# A nanobody on the surface of a DUF1883 domain

The surface this nanobody covers belongs to a DUF1883 domain-containing protein from Budvicia aquatica. It combines a largely hydrophobic patch of strands with a short helix and neighbouring loops that carry charged groups. Every verdict on binding here rests on a predicted score for the interface, and the structures too are computed rather than measured.

Target sequence: MTHLHKRIHLYKGDNVEVSCTHECTVLLVDDVNYGRYRKDLKFNHVGGGGFFKELPVTLITPRDGQWNVVLFLSDIHRSSGHNESITVTPAGTPTPT

Starting nanobody: QVQLVESGGGLVQAGGSLRLSCTASGYGYFIRRMAWYRQAPGKERELVAAINIDGIITYADSVKGRFTISRDNTKNTVSLQMDSLKPEDTAVYYCNARVFNLRLVRFEDFWGQGTQVTVSS

Predicted starting complex, target first:
Amino acid sequence: MTHLHKRIHLYKGDNVEVSCTHECTVLLVDDVNYGRYRKDLKFNHVGGGGFFKELPVTLITPRDGQWNVVLFLSDIHRSSGHNESITVTPAGTPTPT
Amino acid sequence: QVQLVESGGGLVQAGGSLRLSCTASGYGYFIRRMAWYRQAPGKERELVAAINIDGIITYADSVKGRFTISRDNTKNTVSLQMDSLKPEDTAVYYCNARVFNLRLVRFEDFWGQGTQVTVSS
């Protein structure tokens, strides 16, 4: 079962942009909820995560702390070529128009 | 969408052995955990043993050293070897599969119908 996991320190308002070739599930979870996920227990996620058919998407960090960005791919895409990336843009950074 | 069928229950003398099997059909790629639970009359259902996708195994204290959970990847089967059986092991044993639903972003549980295990003294 394919997934990616990056644990990073984020600040409130940071943009977490996630890109992936195929539809995927993208979650932002704190350490407590990542631990619950690892134990196959109910957990909460925040920042606008969920299942996405179209990428890239942007998650918004709701508060300062250690965060876990987790990506899941369906097994139907496991054999297909794919690329994924996670890019953090700090709060207050101007977005090009 | 996942159907679980238990087998292997029955009547056995104390000190004897039984092997339970649970075969999953129609399941998807994301069975994260398979487990055995048991329920004796008038008691709540309790966890007996579990094995997750990472191979981490958990046993109830009352069965440690006597029961062994295993998974057969070629037959999509989880098994519970029960040795040194005691009358207090008498219960209906239920197979459980926990799946992570990517679209709903939640765990879902599937249950078998249960198989009776009776240990006579």

Residues are numbered sequentially along each chain, without an antibody numbering scheme. At the outset, the binder's CDR3 loop lays Phe100, Leu102, Val105 and Phe107 across a patch that includes the target's Leu27, Tyr37, Phe43 and Phe72. Binder Arg32, Arg33 and Arg98 gather around target Asp40, while binder Arg103 pairs with target Glu23.

Each step mutates the baseline, the best design so far, and is compared with it. Mutations always refer to the binder.

## 1. Leu102Tyr

Leu102Tyr scores above the starting design and becomes the baseline. In CDR3, the leucine rests against target Phe72 and makes a backbone hydrogen bond to target Thr25. Tyrosine keeps both contacts and also reaches the target's Phe51 and Ser74, suggesting that a broad ring covers this aromatic patch more fully. In CDR2, Asn52 gains hydrogen bonds to target Arg38 and Asp40, and Asp54 forms a salt bridge with that arginine.

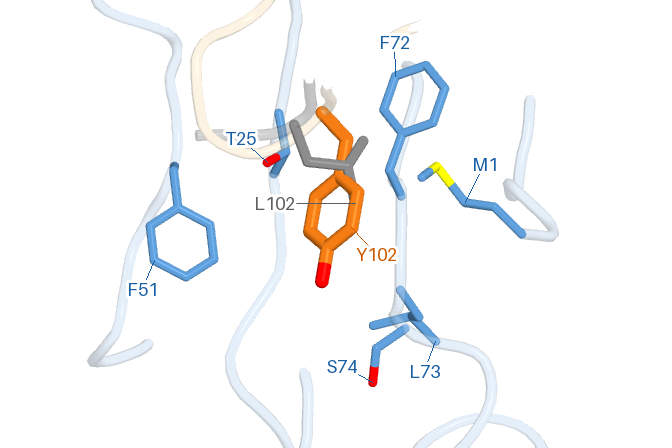
Leu102Tyr beside target Thr25, Phe51, Phe72 and Ser74, with the old side chain in gray, the new one in orange and target residues in blue. Here and below, any dashes link polar atoms that lie close in one sampled model; the description keeps to bonds found in a majority of the models.

## 2. Phe30Asp + Arg98Lys + Tyr102Trp

With Phe30Asp + Arg98Lys + Tyr102Trp, computed binding goes up, and all three mutations are carried forward. Tryptophan retains the tyrosine's contacts and adds the target's Cys24 and Leu73. Asp30 in CDR1 only grazes target Met1, where phenylalanine packed, and Lys98 in CDR3 preserves the hydrogen bond to the backbone of target Asp40. The larger ring is a plausible source of the gain, but its share is not isolated.

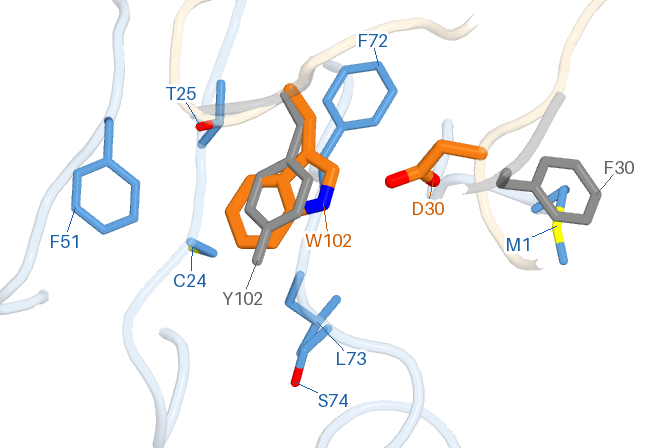
Tyr102Trp and Phe30Asp with target Met1, Cys24, Phe51, Phe72 and Leu73.

## 3. Phe107Leu

Phe107Leu is far inferior by the score. The CDR3 phenylalanine spans the target's Tyr37 and the stretch from Asp40 to Phe43, whereas leucine reaches only Asp40 and Leu41. Binder Lys98 also loses its hydrogen bond. Hydrophobic character alone seems insufficient here, probably because it takes a ring to reach both target aromatics.

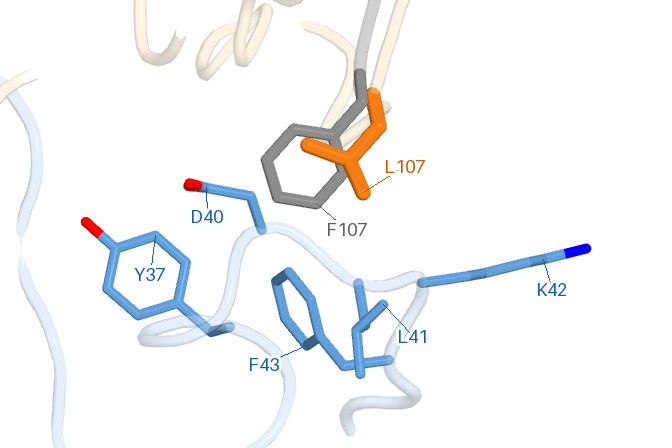
Phe107Leu with target Tyr37, Asp40, Leu41, Lys42 and Phe43.

## 4. Tyr29Val + Phe100Tyr + Trp102Asn

Tyr29Val + Phe100Tyr + Trp102Asn scores far below the baseline, and no reliable binding geometry emerges. Tyr29 in CDR1 has no persistent target contact to lose, but Phe100 and Trp102 both cover aromatic surface. Replacing the tryptophan with a small polar amide is a likely cause, although the three effects cannot be separated.

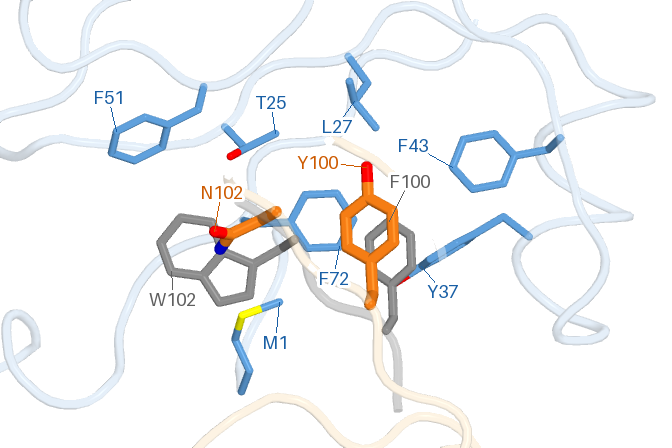
Trp102Asn and Phe100Tyr with target Tyr37, Phe43, Phe51 and Phe72.

## 5. Asp54Asn

Computed binding goes down with Asp54Asn. The CDR2 aspartate forms a salt bridge with Arg38 on the target helix, and the neutral amide hardly meets that residue. In this baseline, where binder Arg32 also lies near the target arginine, the lost charge pair appears to go uncompensated.

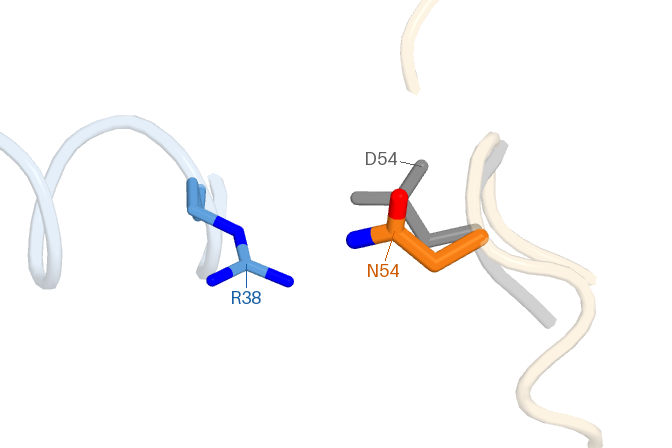
Asp54Asn with target Arg38.

## 6. Asn52His + Phe100Tyr

Asn52His + Phe100Tyr is inferior by the score. Histidine keeps the hydrogen bond to target Asp40, and tyrosine lies against the same target rings as phenylalanine: Tyr37, Phe43 and Phe72. Elsewhere, a few contacts appear while others, including that of binder Trp102 with target Cys24, vanish. Burying a hydroxyl may carry a cost, but the contacts give no clear explanation.

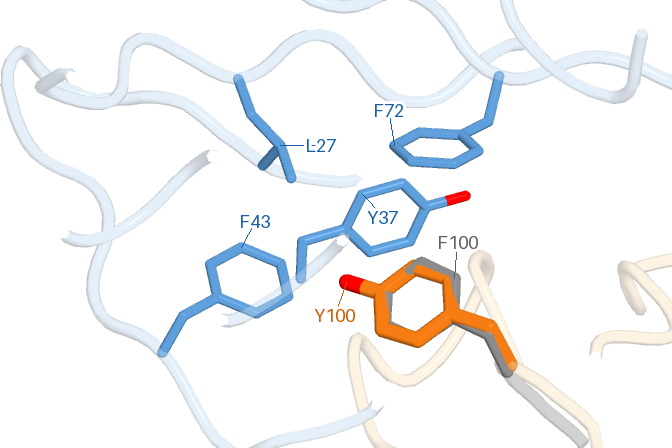
Phe100Tyr with target Leu27, Tyr37, Phe43 and Phe72.

## 7. Arg32Asn + Val105Ile

Arg32Asn + Val105Ile scores about level with the baseline and is not kept. Arg32 in CDR1 has mixed surroundings: it packs against target Tyr37, bonds to the backbone of target Arg38 and pairs with target Asp40, yet sits near the positive charge of Arg38. Asparagine gives up attraction and repulsion alike. In CDR3, isoleucine extends the valine's contact with target Leu27 to Thr25 and Gly50. The two effects may be small, or they may cancel.

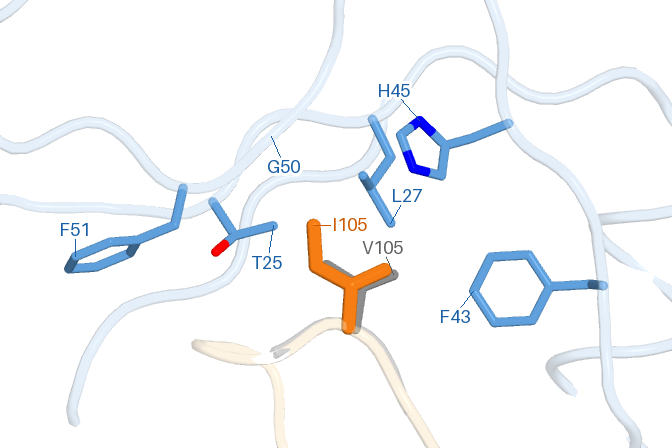
Val105Ile with target Thr25, Leu27 and Gly50.

## 8. Lys98Arg + Trp102Leu

Lys98Arg + Trp102Leu scores below the baseline. Arginine makes the same hydrogen bond as lysine to the backbone of target Asp40. Leucine retains the backbone bond to target Thr25 but no longer packs against the target's Cys24, Thr25, Phe51 or Leu73. That smaller footprint is the likelier cause, in agreement with step 1.

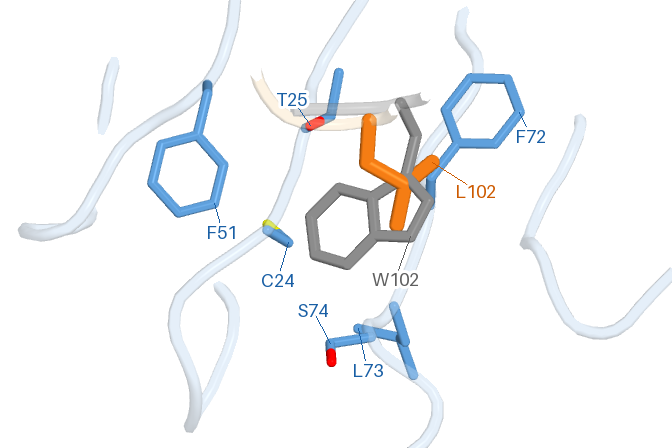
Trp102Leu with target Cys24, Thr25, Phe51, Phe72 and Leu73.

## 9. Gly28Ile + Phe100Trp + Arg103Asn

Under Gly28Ile + Phe100Trp + Arg103Asn, computed binding goes down sharply. Position 28 in CDR1 makes no lasting target contact either way, and Trp100 meets the same three rings as phenylalanine. Asn103 stays against target Phe51 but cannot form the salt bridge with target Glu23. This is the most visible loss, though crowding at position 100 or reduced flexibility without the glycine could contribute.

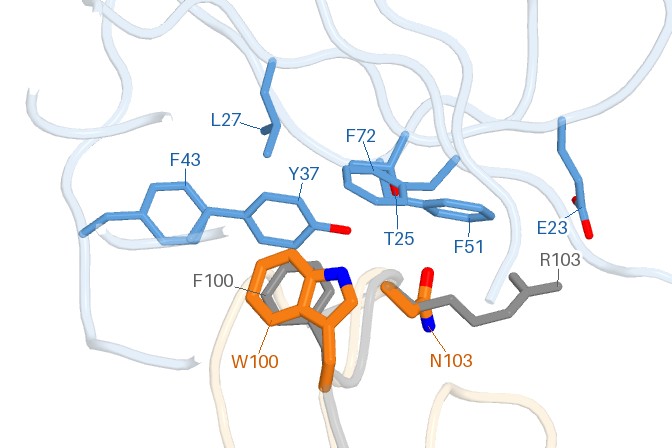
Phe100Trp and Arg103Asn with target Glu23, Tyr37, Phe43, Phe51 and Phe72.

## 10. Ile53Leu

By the score, Ile53Leu is inferior. The CDR2 isoleucine only brushes target Met1, and leucine makes no consistent contact. Binder Phe107 also slips off target Lys42. Such marginal changes explain little, and the different branching of the side chain may instead affect the loop's shape.

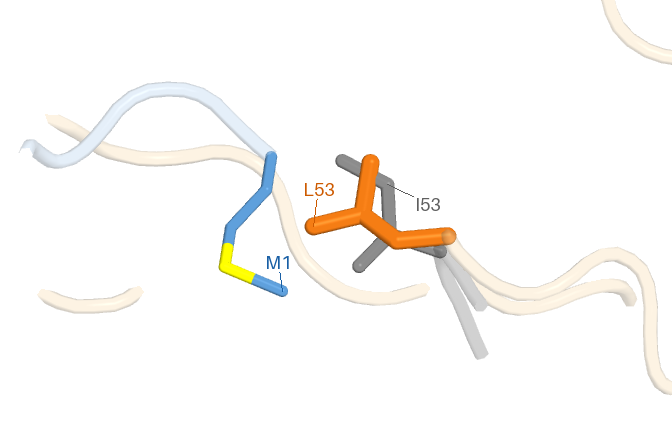
Ile53Leu with target Met1.

## 11. Arg33Gly + Phe100Val + Val105Ile

Arg33Gly + Phe100Val + Val105Ile scores far below the baseline and leaves the binder without a dependable placement. Ile105 was tolerated in step 7, so suspicion falls on the other two mutations. Valine is probably too short to bridge the target's Tyr37, Phe43 and Phe72, while glycine removes a CDR1 side chain at the edge of target Asp40.

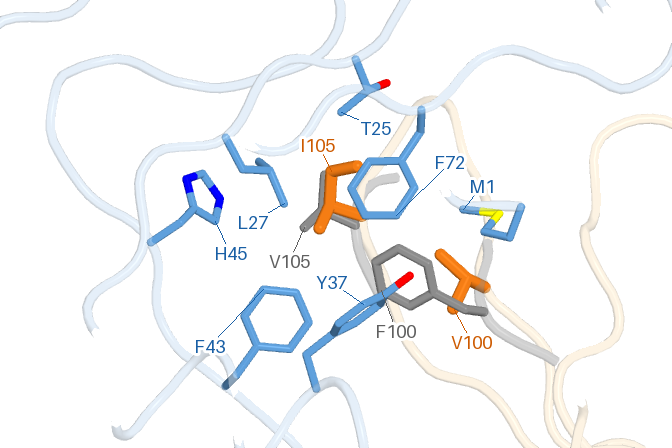
Val105Ile and Phe100Val with target Leu27, Tyr37, Phe43 and Phe72.

## 12. Arg32Asn + Asp54Asn

Arg32Asn + Asp54Asn is superior by the score, and the pair enters the baseline. Asn32 lies only lightly against the target's Tyr37 and Asp40. Asn54 trades the salt bridge for packing against target Arg38 and hydrogen bonds to its side chain and backbone. Binder Asn52 now packs against target Asp40, and binder Ile56 against target Lys39, although binder Lys98 loses its hydrogen bond.

The only difference from step 5 is Asn32, so the value of Asn54 depends on this partner. Removing a bulky positive group near target Arg38 plausibly lets CDR2 settle against the helix.

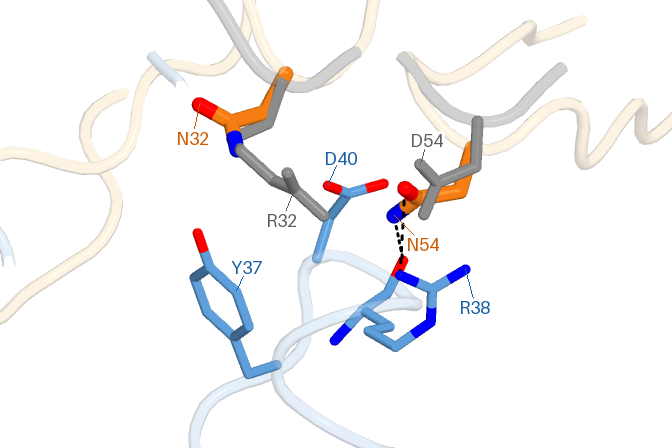
Arg32Asn and Asp54Asn with target Tyr37, Arg38 and Asp40.

## 13. Asn32Arg + Val105Pro

Computed binding goes down steeply with Asn32Arg + Val105Pro. Arginine recovers its salt bridge with target Asp40, but binder Asn52 loses its hydrogen bonds to that residue and to target Arg38. Proline still touches target Leu27 and adds Thr25. The mutation at 32 recreates the unfavorable pairing of step 5, and proline may further constrain the CDR3 backbone.

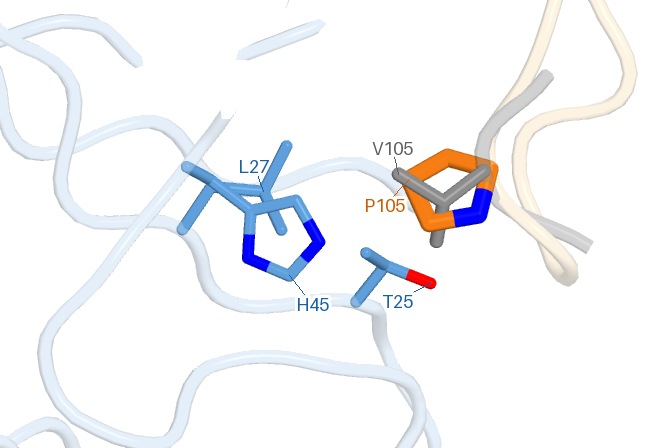
Val105Pro with target Thr25, Leu27 and His45.

## 14. Asn32Asp

Asn32Asp scores far below the baseline. Aspartate gains a hydrogen bond to the backbone of target Met1 but places a negative charge near target Asp40. Because the amide and the acid are almost the same size, repulsion is the natural explanation.

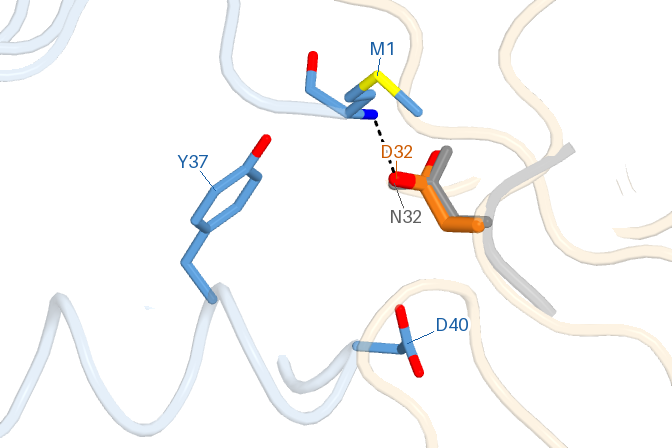
Asn32Asp with target Met1, Tyr37 and Asp40.

## 15. Asn54Asp + Trp102Leu

The score finds Asn54Asp + Trp102Leu far inferior. Aspartate restores the salt bridge with target Arg38 in place of the amide's hydrogen bonds and packing, and binder Ile56 leaves target Lys39. Leucine again falls short of the target's Cys24, Phe51 and Leu73. Both CDR2 and CDR3 lose contacts, so both mutations may contribute.

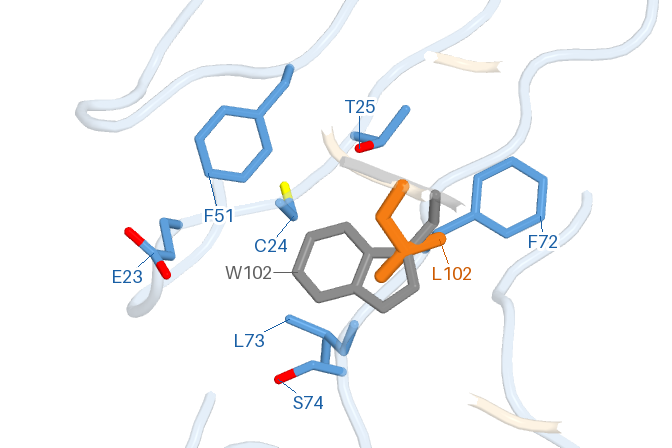
Trp102Leu with target Cys24, Phe51, Phe72 and Leu73.

## 16. Lys98Asn + Trp102Phe + Phe107Lys

With Lys98Asn + Trp102Phe + Phe107Lys, computed binding goes down heavily and the binder's position becomes uncertain. The mutations shorten a side chain lying against target Asp40, shrink the ring over target Phe51 and Phe72, and put a charge where a ring met target Tyr37 and Phe43. Step 3 makes the last a strong suspect, without clearing the others.

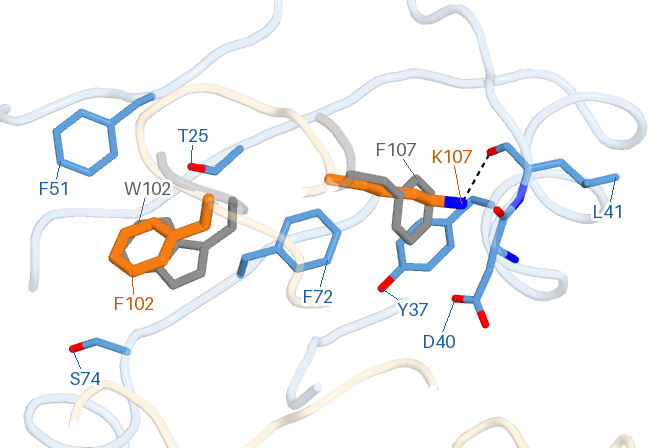
Trp102Phe and Phe107Lys with target Tyr37, Leu41, Phe51 and Phe72.

## 17. Asn32Leu + Lys98Asn

Asn32Leu + Lys98Asn scores far below the baseline, again without a trustworthy model of the complex. Both original side chains border target Asp40. A hydrophobic leucine and the loss of a positive charge could each leave that acid in less favorable surroundings, but neither is tested alone.

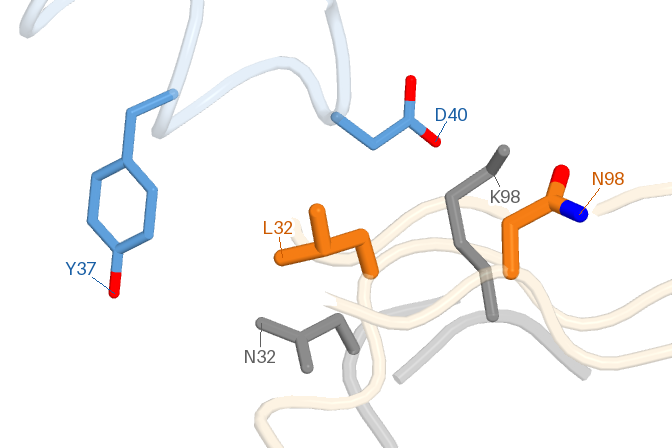
Asn32Leu and Lys98Asn with target Tyr37 and Asp40.

## 18. Arg103Lys

Arg103Lys leaves computed binding essentially unchanged, and the baseline keeps arginine. Lysine reproduces both the salt bridge with target Glu23 and the packing against target Phe51. A long side chain with a positive tip appears sufficient.

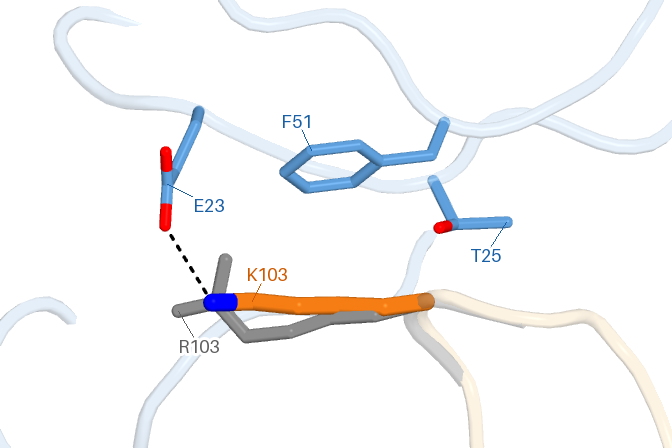
Arg103Lys with target Glu23, Thr25 and Phe51.

## 19. Arg33Lys

Arg33Lys is inferior by the score. Lysine still lies against target Asp40, but CDR2 loosens: Asn52 stops packing against that acid, Asn54 loses a hydrogen bond to target Arg38, and Ile56 leaves target Lys39. The arginine's broad guanidinium group may help to support the neighbouring loop.

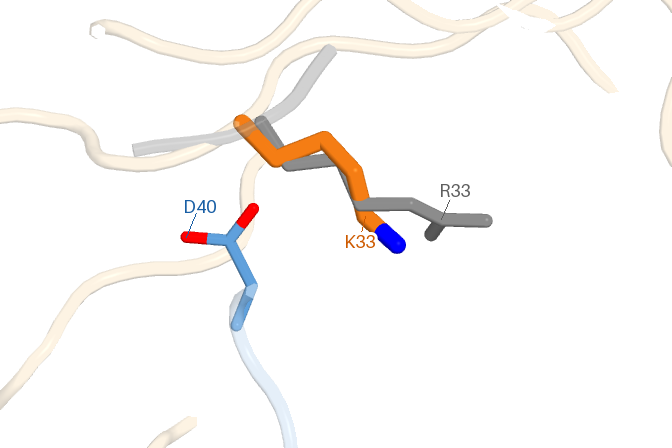
Arg33Lys with target Asp40.

## The final design

The best design is the one from step 12, carrying Phe30Asp + Arg32Asn + Asp54Asn + Arg98Lys + Leu102Trp relative to the start. It scores far above the starting nanobody, and its interface is predicted with confidence.

Final nanobody: QVQLVESGGGLVQAGGSLRLSCTASGYGYDINRMAWYRQAPGKERELVAAININGIITYADSVKGRFTISRDNTKNTVSLQMDSLKPEDTAVYYCNAKVFNWRLVRFEDFWGQGTQVTVSS

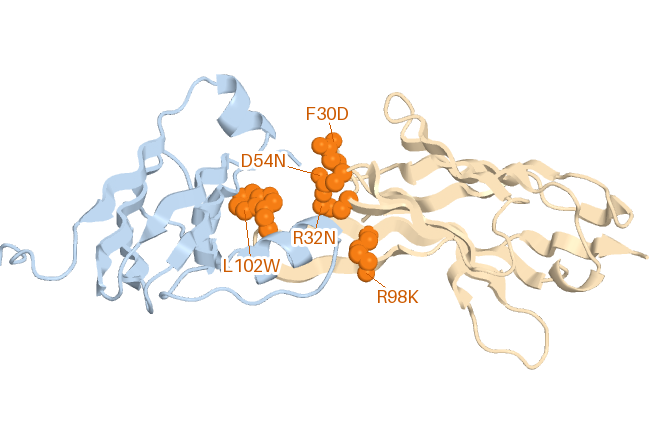
The whole final complex, with the target in pale blue, the binder in pale orange and the side chains that differ from the start as orange spheres.

## What this target wants from a binder

The predictions favor an aromatic CDR3. Phenylalanines at binder positions 100 and 107 cover the target's Tyr37 and Phe43, and a large ring at 102, tryptophan in the best design, spreads over its Phe51 and Phe72. Valine or isoleucine at 105 suits target Leu27, and either arginine or lysine at 103 pairs with target Glu23.

Around the target's Arg38 and Asp40, they favor neutral amides at binder positions 32, 52 and 54, with Asn54 helpful in the company of Asn32. Arg33 and Ile53 are best retained, along with a long basic side chain at 98.

The clearest things to avoid are leucine at 102 or 107 and an acid at 32. Proline at 105, asparagine at 98 or 103 and replacements for Phe100 also appear only in designs with poorer predicted binding, although always alongside other mutations.